Biochemist: What surface does this nanobody cover on its target, aminoglycoside 6-adenylyltransferase?

The target sequence is: MRSEQEMLELIVHTAKDNDHIRAAMINGSRVNPNAQRDIFQDFDIIYFVTDIDSFTNDHTWIERFGEIMILQMPEAMGDPPATNDGHFAYLMQFMDGNRIDLTLFSLAKLSEF

The starting nanobody is: QVQLVESGGGLVQAGGSLRLSCAASGRTGGSVLMGWFRQAPGKEREFVAAILGELDTLYYADSVKGRFTISRDNAKNTVYLQMNSLKPEDTAVYYCAALNSHRGEGGKRFTRYWGQGTQVTVSS

The predicted pose of the binder on its target:
């Protein structure tokens, strides 16, 4: 099982490696004194991106985060898919027990949100 | 719910400076973005500048980069926009905005909040 530090370094390094990712937010549980970190290796991440399509046109880029056991993409699973809401989520459960809930948020569509 | 109140707008000559303030109140925890937008008469609202995340990552529209500086005072829940080297094309109503994230609550994933706006007029 990858450590919290290993996961955070991967998340930050991924953001720094891609010019389409302009900022990253590691949400919520980092600042909550009552968070149960030792039971839930659960990372809630937002990448603020220039455009969502450069990521969602080929989902294989998420494989860099690890070996995925379960993947959910709520915006892609609807009928019709919710592809123009200015955000897109990858909810990733990894084989090692870590979880990343990653949301892409489009800076180009801020005013439409 | 979050309430945003802008102040600091006014009339200024080209080349001058103004500092806008946006005071936030209410449920301000959970804001993942705070920033400024503007709307000139007859134009769509456009992005100006934002502070993103806990690391205060700063993002600017190309038209204001190098002239405007966004900053935050967390003790006062206030975001500032320092506007230098103002041009007539900067004339607009400036709106403060906040984006809140609601992971795990059901319903909407994000909620946006807007202030009422403050007028900035740059004369030539």
């Amino acid at each position: 099982m990858r450590s919290e530090q290993e996961m955070l370094e991967l998340i930050v390094h991924t953001a720094k490696d891609n010019d389409h990712i302009r900022a990253a937010m590691i949400n919520g549980s980092r600042v909550n004194p009552n968070a149960q970190r030792d039971i839930f290796q659960d990372f809630d991440i937002i990448y603020f991106v220039t455009d969502i399509d450069s990521f969602t046109n080929d989902h294989t880029w998420i494989e860099r985060f690890g070996e995925i056991m379960i993947l959910q993409m709520p915006e892609a699973m609807g009928d019709p898919p919710a592809t123009n809401d200015g955000h897109f989520a990858y909810l990733m459960q990894f084989m090692d027990g870590n979880r990343i809930d990653l949301t892409l948020f489009s800076l180009a569509k801020l005013s439409e949100f | 719910q979050v309430q945003l109140v802008e102040s600091g707008g006014g009339l200024v000559q080209a080349g001058g400076s103004l500092r806008l303030s946006c005071a936030a109140s209410g449920r301000t925890g959970g804001s993942v973005l705070m920033g400024w937008f503007r709307q000139a008469p007859g134009k769509e609202r456009e992005f100006v500048a934002a502070i993103l995340g806990e690391l205060d990552t700063l993002y600017y529209a190309d038209s204001v980069k190098g002239r405007f500086t966004i900053s935050r005072d967390n003790a006062k829940n206030t975001v500032y926009l320092q506007m230098n080297s103002l041009k007539p094309e900067d004339t607009a109503v400036y709106y403060c905005a906040a984006l809140n994230s609601h992971r795990g609550e059901g319903g909407k994933r994000f909620t946006r909040y807007w202030g009422q706006g403050t007028q900035v007029t740059v004369s030539s």

Structural biologist: It covers several strands and an adjoining helix. Target A23, M25, I46, F48, F105, L107 and L110 form a hydrophobic patch, with acidic D42, D44 and D101 to one side. Numbering is sequential along each chain, with no antibody scheme. The structures and binding outcomes are all computed, and no affinity measurement backs them.

Biochemist: The first design makes E54->R in CDR2, with R103->Y and R112->W in CDR3. What happens?

Structural biologist: The modelled interaction gets much stronger, and this becomes the parent, the design that later substitutions build on. W112 keeps target F113 and adds L110, plausibly suiting that nonpolar surface better than arginine. Y103 trades salt bridges to target D42, D44 and D101 for a hydrogen bond to D44, which now pairs with binder K108 instead of R109. R54 still lies against target M25. No single substitution can take the credit.

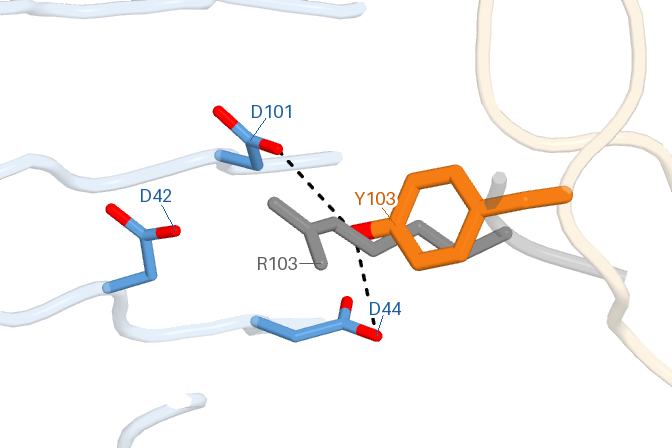
R103->Y is shown near target D42, D44 and D101, with the old side chain gray, the new one orange and target residues blue. Each close-up shows one of several predicted models, with close polar atoms joined by dashes; the text follows the consensus of the predictions, so the two can differ.

Biochemist: What about Y59->A in CDR2?

Structural biologist: That is expected to hurt. The tyrosine rests on target L107 and L110, while alanine makes no lasting contact, presumably being too short.

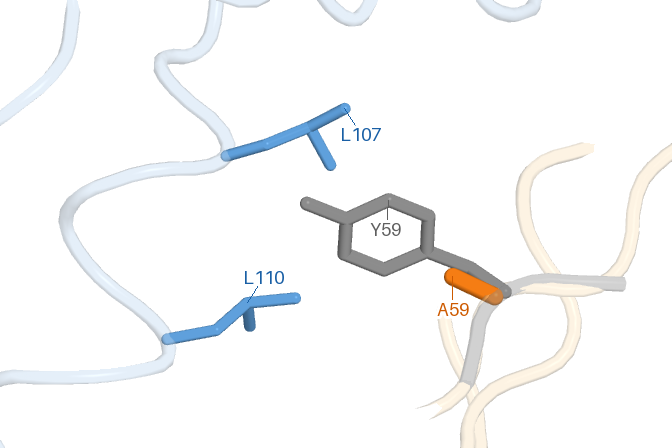
Y59->A is shown with target L107 and L110.

Biochemist: And F110->W in CDR3?

Structural biologist: The modelled interaction weakens. Both rings touch target I46, H87, T103 and F105, so the contacts don't explain it. The larger indole may fit less comfortably.

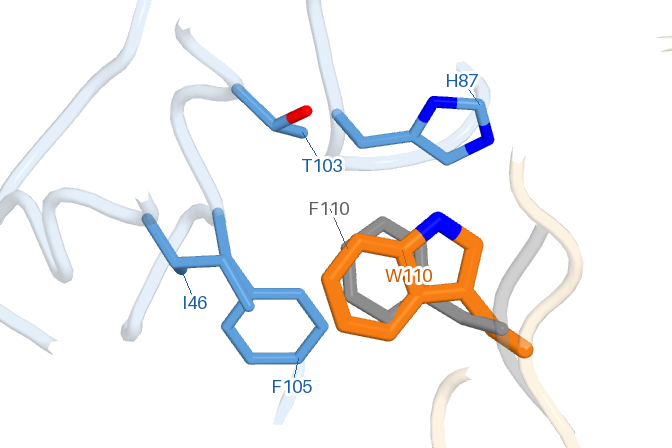
F110->W is shown with target I46, H87, T103 and F105.

Biochemist: How do S31->Y in CDR1, G53->K in CDR2 and Y103->W do together?

Structural biologist: The design is far less likely to bind, by the model. Residue 31 only grazes target M25 either way, and W103 keeps the bond to target D44 while shifting onto L91 and D101. K53 loses glycine's light touch on target M25 and F48. Binder V32 also leaves target F48, and binder L52 leaves A23 and L107. A side chain at 53 may crowd the loop, but it isn't tested alone.

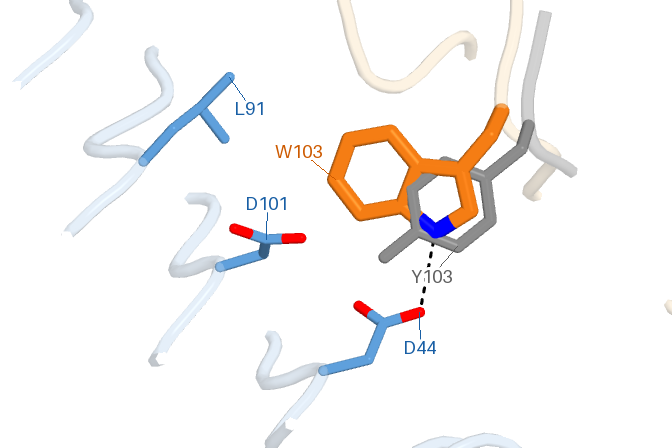
Y103->W is shown with target D44, L91 and D101.

Biochemist: What does Y103->L with F110->I give?

Structural biologist: A much weaker predicted interaction. The model can't place the nanobody reliably, so there are no new contacts to read. Tyrosine's bond to target D44 and phenylalanine's ring against I46 and F105 are removed together, and either could matter.

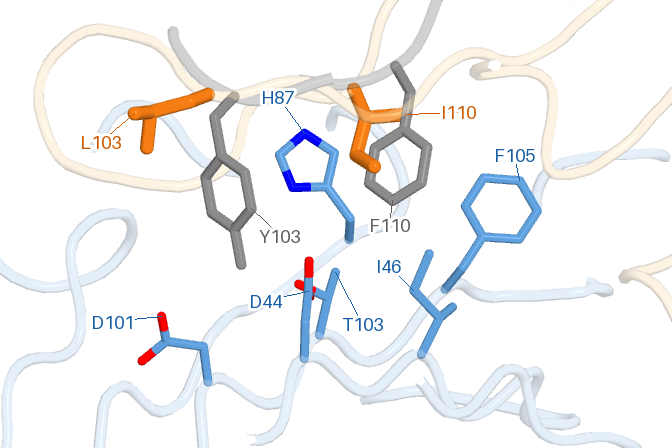
F110->I and Y103->L are shown with target D44, I46, H87, D101, T103 and F105.

Biochemist: Take R54->D, with S101->N and Y103->E in CDR3.

Structural biologist: Predicted binding is about the same, so the parent stays. D54 keeps target M25 and gains hydrogen bonds to the backbone of A24 and I26, but E103 puts a negative charge beside target D44. Those effects may cancel. Residue 101 only brushes target I46 in either form.

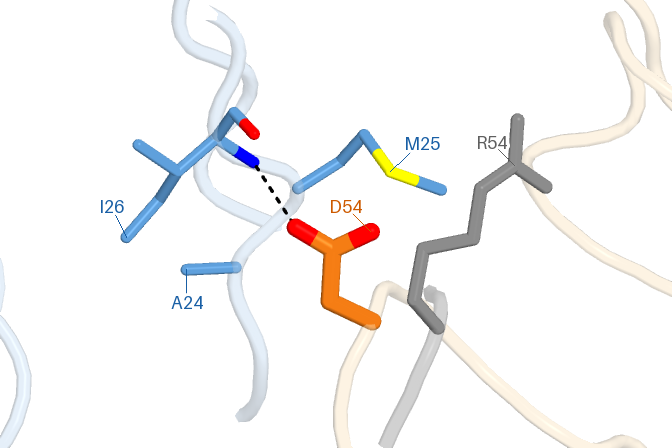
R54->D is shown with target A24, M25 and I26.

Biochemist: And K108->H in CDR3?

Structural biologist: It makes little difference in the model. Histidine keeps the packing on target I46 and T103 but loses the salt bridge to D44. Binder Y103 also loses its bond to D44 and leans on target D101. That salt bridge seems dispensable here.

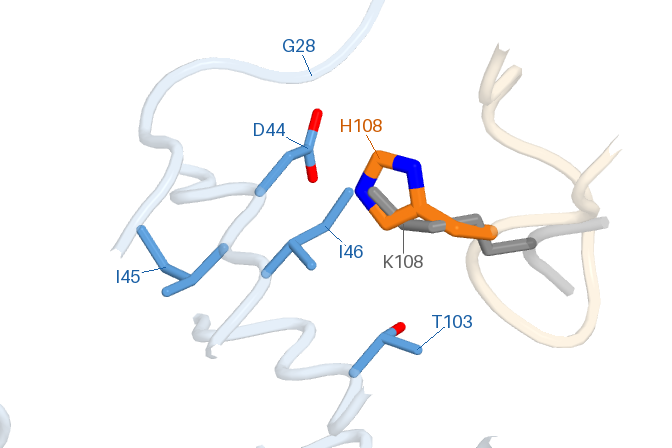
K108->H is shown with target G28, D44, I45, I46 and T103.

Biochemist: How about N100->S in CDR3 with K108->R?

Structural biologist: The prediction hardly moves, and neither is kept. Residue 100 makes no stable contact before or after. R108 preserves lysine's contacts and adds a hydrogen bond to target T103, to no evident benefit.

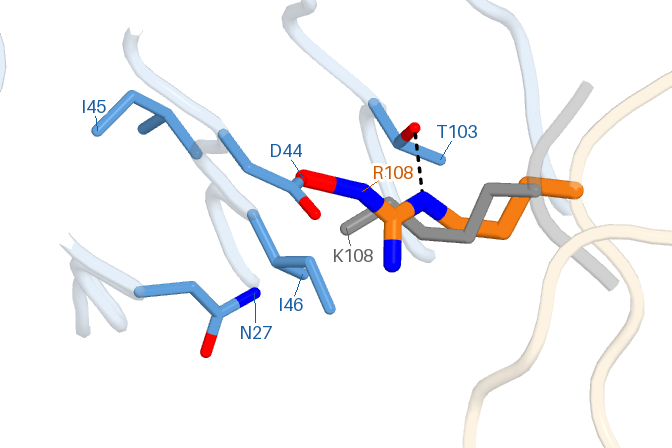
K108->R is shown with target N27, D44, I45, I46 and T103.

Biochemist: What about L52->I and R54->E, both in CDR2?

Structural biologist: The pair is expected to help, and gives the new parent. I52 holds target A23 and F48 but lets go of L107. E54, the starting residue restored, now packs against target I26 as well as M25 and hydrogen-bonds to the I26 backbone. Isoleucine may seat the loop better along that strand, though the two effects can't be separated.

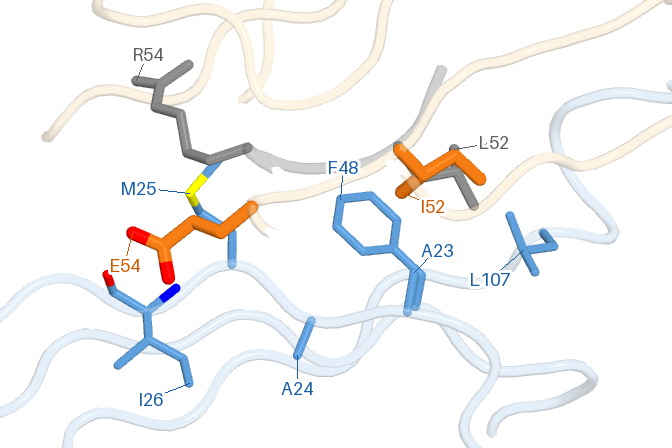
L52->I and R54->E are shown with target A23, A24, M25, I26, F48 and L107.

Biochemist: And Y103->R on that parent?

Structural biologist: The modelled interaction is essentially unchanged, so tyrosine stays. Hydrogen bonds to target D44 and D101 become salt bridges, and binder R109 picks up target H87. These acids seem to accept either kind of partner.

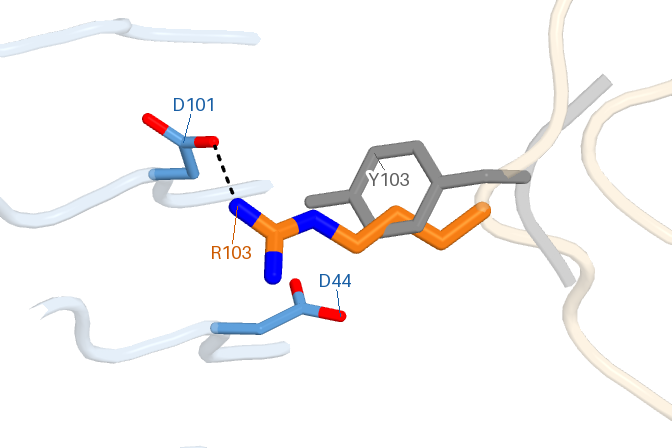
Y103->R is shown with target D44 and D101.

Biochemist: What comes of I52->W, E54->W and K108->T?

Structural biologist: They are expected to hurt badly. W52 adds target L107, and W54 reaches F48 but loses I26 and its backbone bond. T108 packs on target I46 and T103 without the D44 salt bridge. Binder T57 comes off target A23, and binder Y59 off L107, suggesting that the bulky rings displace CDR2.

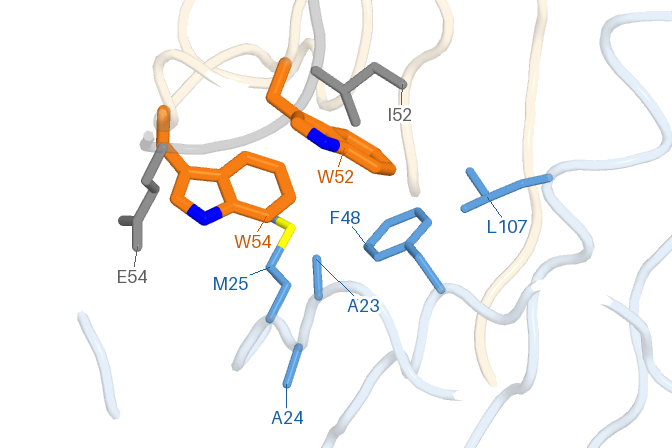
E54->W and I52->W are shown with target A23, A24, M25, F48 and L107, the old binder laid onto the new pose.

Biochemist: And L99->N in CDR3?

Structural biologist: By the model, binding becomes less likely. Asparagine still meets target F105, but a polar amide probably suits that ring less well than leucine. Binder L33 gains target L110, while binder E54 and Y103 lose their packing on target M25 and D44, respectively.

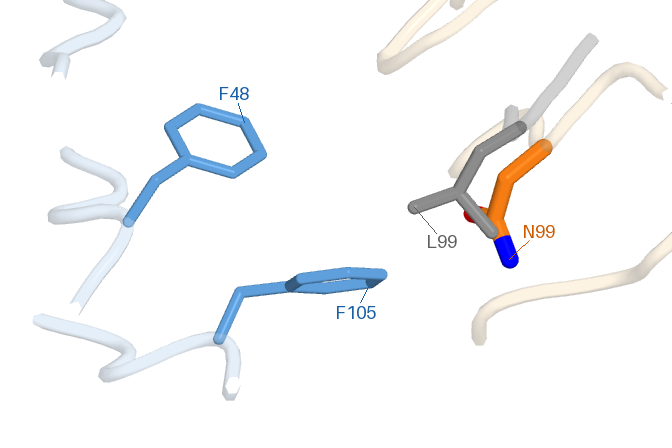
L99->N is shown with target F48 and F105.

Biochemist: How does I52->F fare?

Structural biologist: The modelled interaction gets weaker. Phenylalanine keeps target A23 and F48 and adds L107, but binder E54 slips off target M25. The extra bulk may be bought at its neighbor's expense.

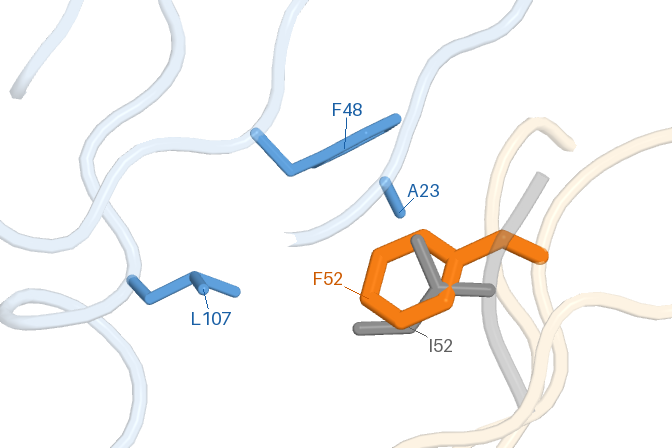
I52->F is shown with target A23, F48 and L107.

Biochemist: And S31->Q with Y59->F?

Structural biologist: Predicted binding weakens. Q31, like serine, scarcely touches target M25. F59 keeps target L107 but exchanges L110 for R22 and A23. The hydroxyl may help position the ring, although Q31 could also contribute.

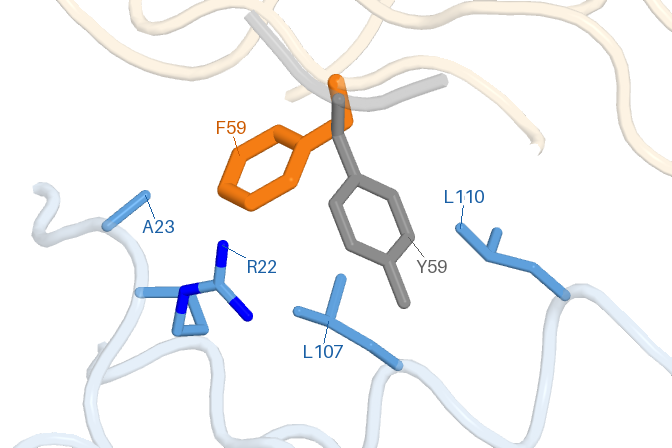
Y59->F is shown with target R22, A23, L107 and L110.

Biochemist: What about V32->F in CDR1 with G53->R?

Structural biologist: That design is much less likely to bind, by the model, which finds no dependable pose. In the parent, V32 sits against target M25 and F48, and G53 skims A24 and M25. There may be no room to enlarge one or both.

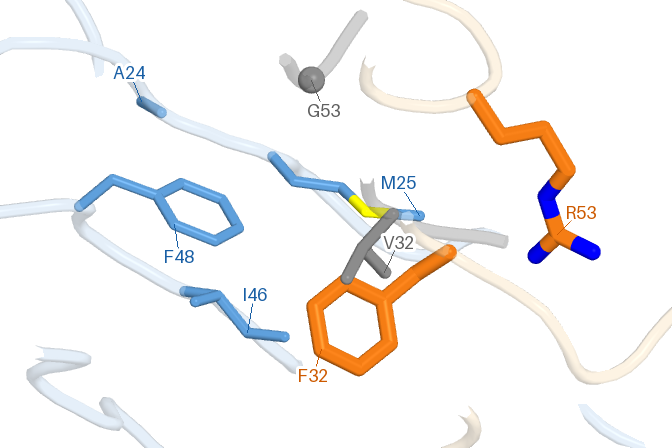
V32->F and G53->R are shown with target A24, M25, I46 and F48.

Biochemist: And T57->S in CDR2, with L99->A and S101->N?

Structural biologist: The modelled interaction gets far weaker. Without threonine's methyl, S57 only grazes target A23, and A99 no longer holds target F105. N101 lightly touches target N27 as well as I46. Lost nonpolar packing is the likeliest cause, in keeping with L99->N.

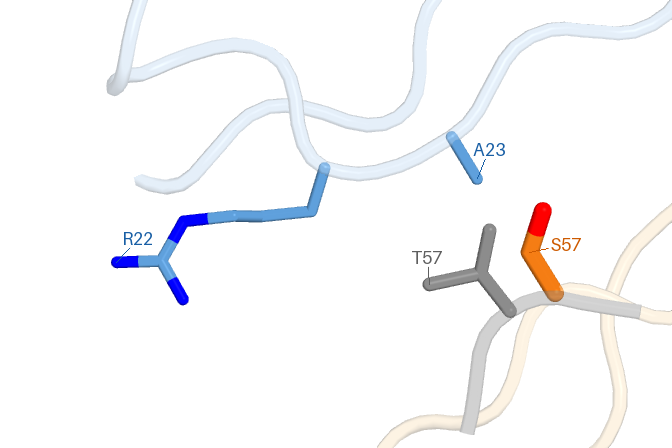
T57->S is shown with target R22 and A23.

Biochemist: What does E54->N do?

Structural biologist: It is expected to help, and it is kept. Asparagine retains the packing on target M25 and I26 and the bond to the I26 backbone, and adds a main-chain hydrogen bond with A24. Aspartate made that bond too, so a shorter side chain may let the backbones approach.

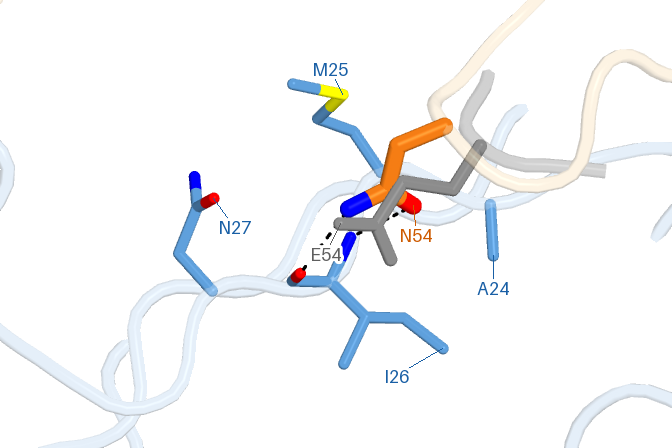
E54->N is shown with target A24, M25, I26 and N27.

Biochemist: Which design is best overall?

Structural biologist: That last one, carrying L52->I, E54->N, R103->Y and R112->W. Its modelled interaction is much stronger than the start's, and its interface is confidently predicted.

Its sequence is: QVQLVESGGGLVQAGGSLRLSCAASGRTGGSVLMGWFRQAPGKEREFVAAIIGNLDTLYYADSVKGRFTISRDNAKNTVYLQMNSLKPEDTAVYYCAALNSHYGEGGKRFTWYWGQGTQVTVSS

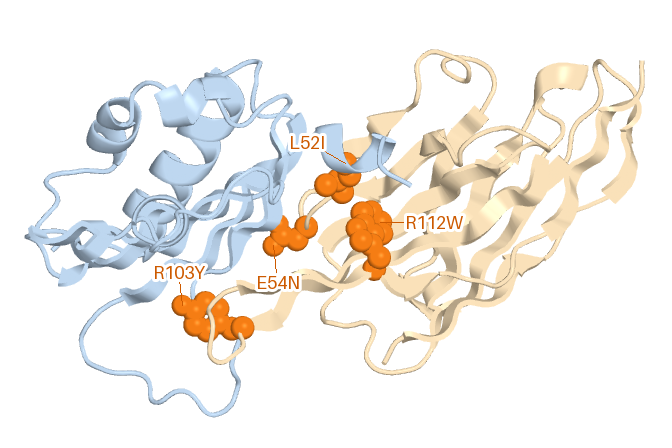
The final complex is shown with the target pale blue, the binder pale orange and side chains that differ from the start as orange spheres.

Biochemist: So what does this target want from a binder?

Structural biologist: The predictions favor closely fitted hydrophobic side chains: binder V32 on target M25, I46 and F48, I52 and T57 on A23, L99 on F105, and F110 among I46, H87, T103 and F105. Binder Y59 covers target L107 and L110, while W112 and framework aromatics cover L110 and F113. At binder 54 they favor asparagine, bonding to the backbone of target A24 and I26.

The acidic edge is more forgiving in the model, accepting tyrosine or arginine at binder 103, and lysine, arginine or histidine at 108. Avoid larger rings at binder 52 and 110, trimming 59, and a polar residue at 99. Enlarging binder 32 or 53 and shrinking 57 also look risky, though that evidence comes only from combined substitutions.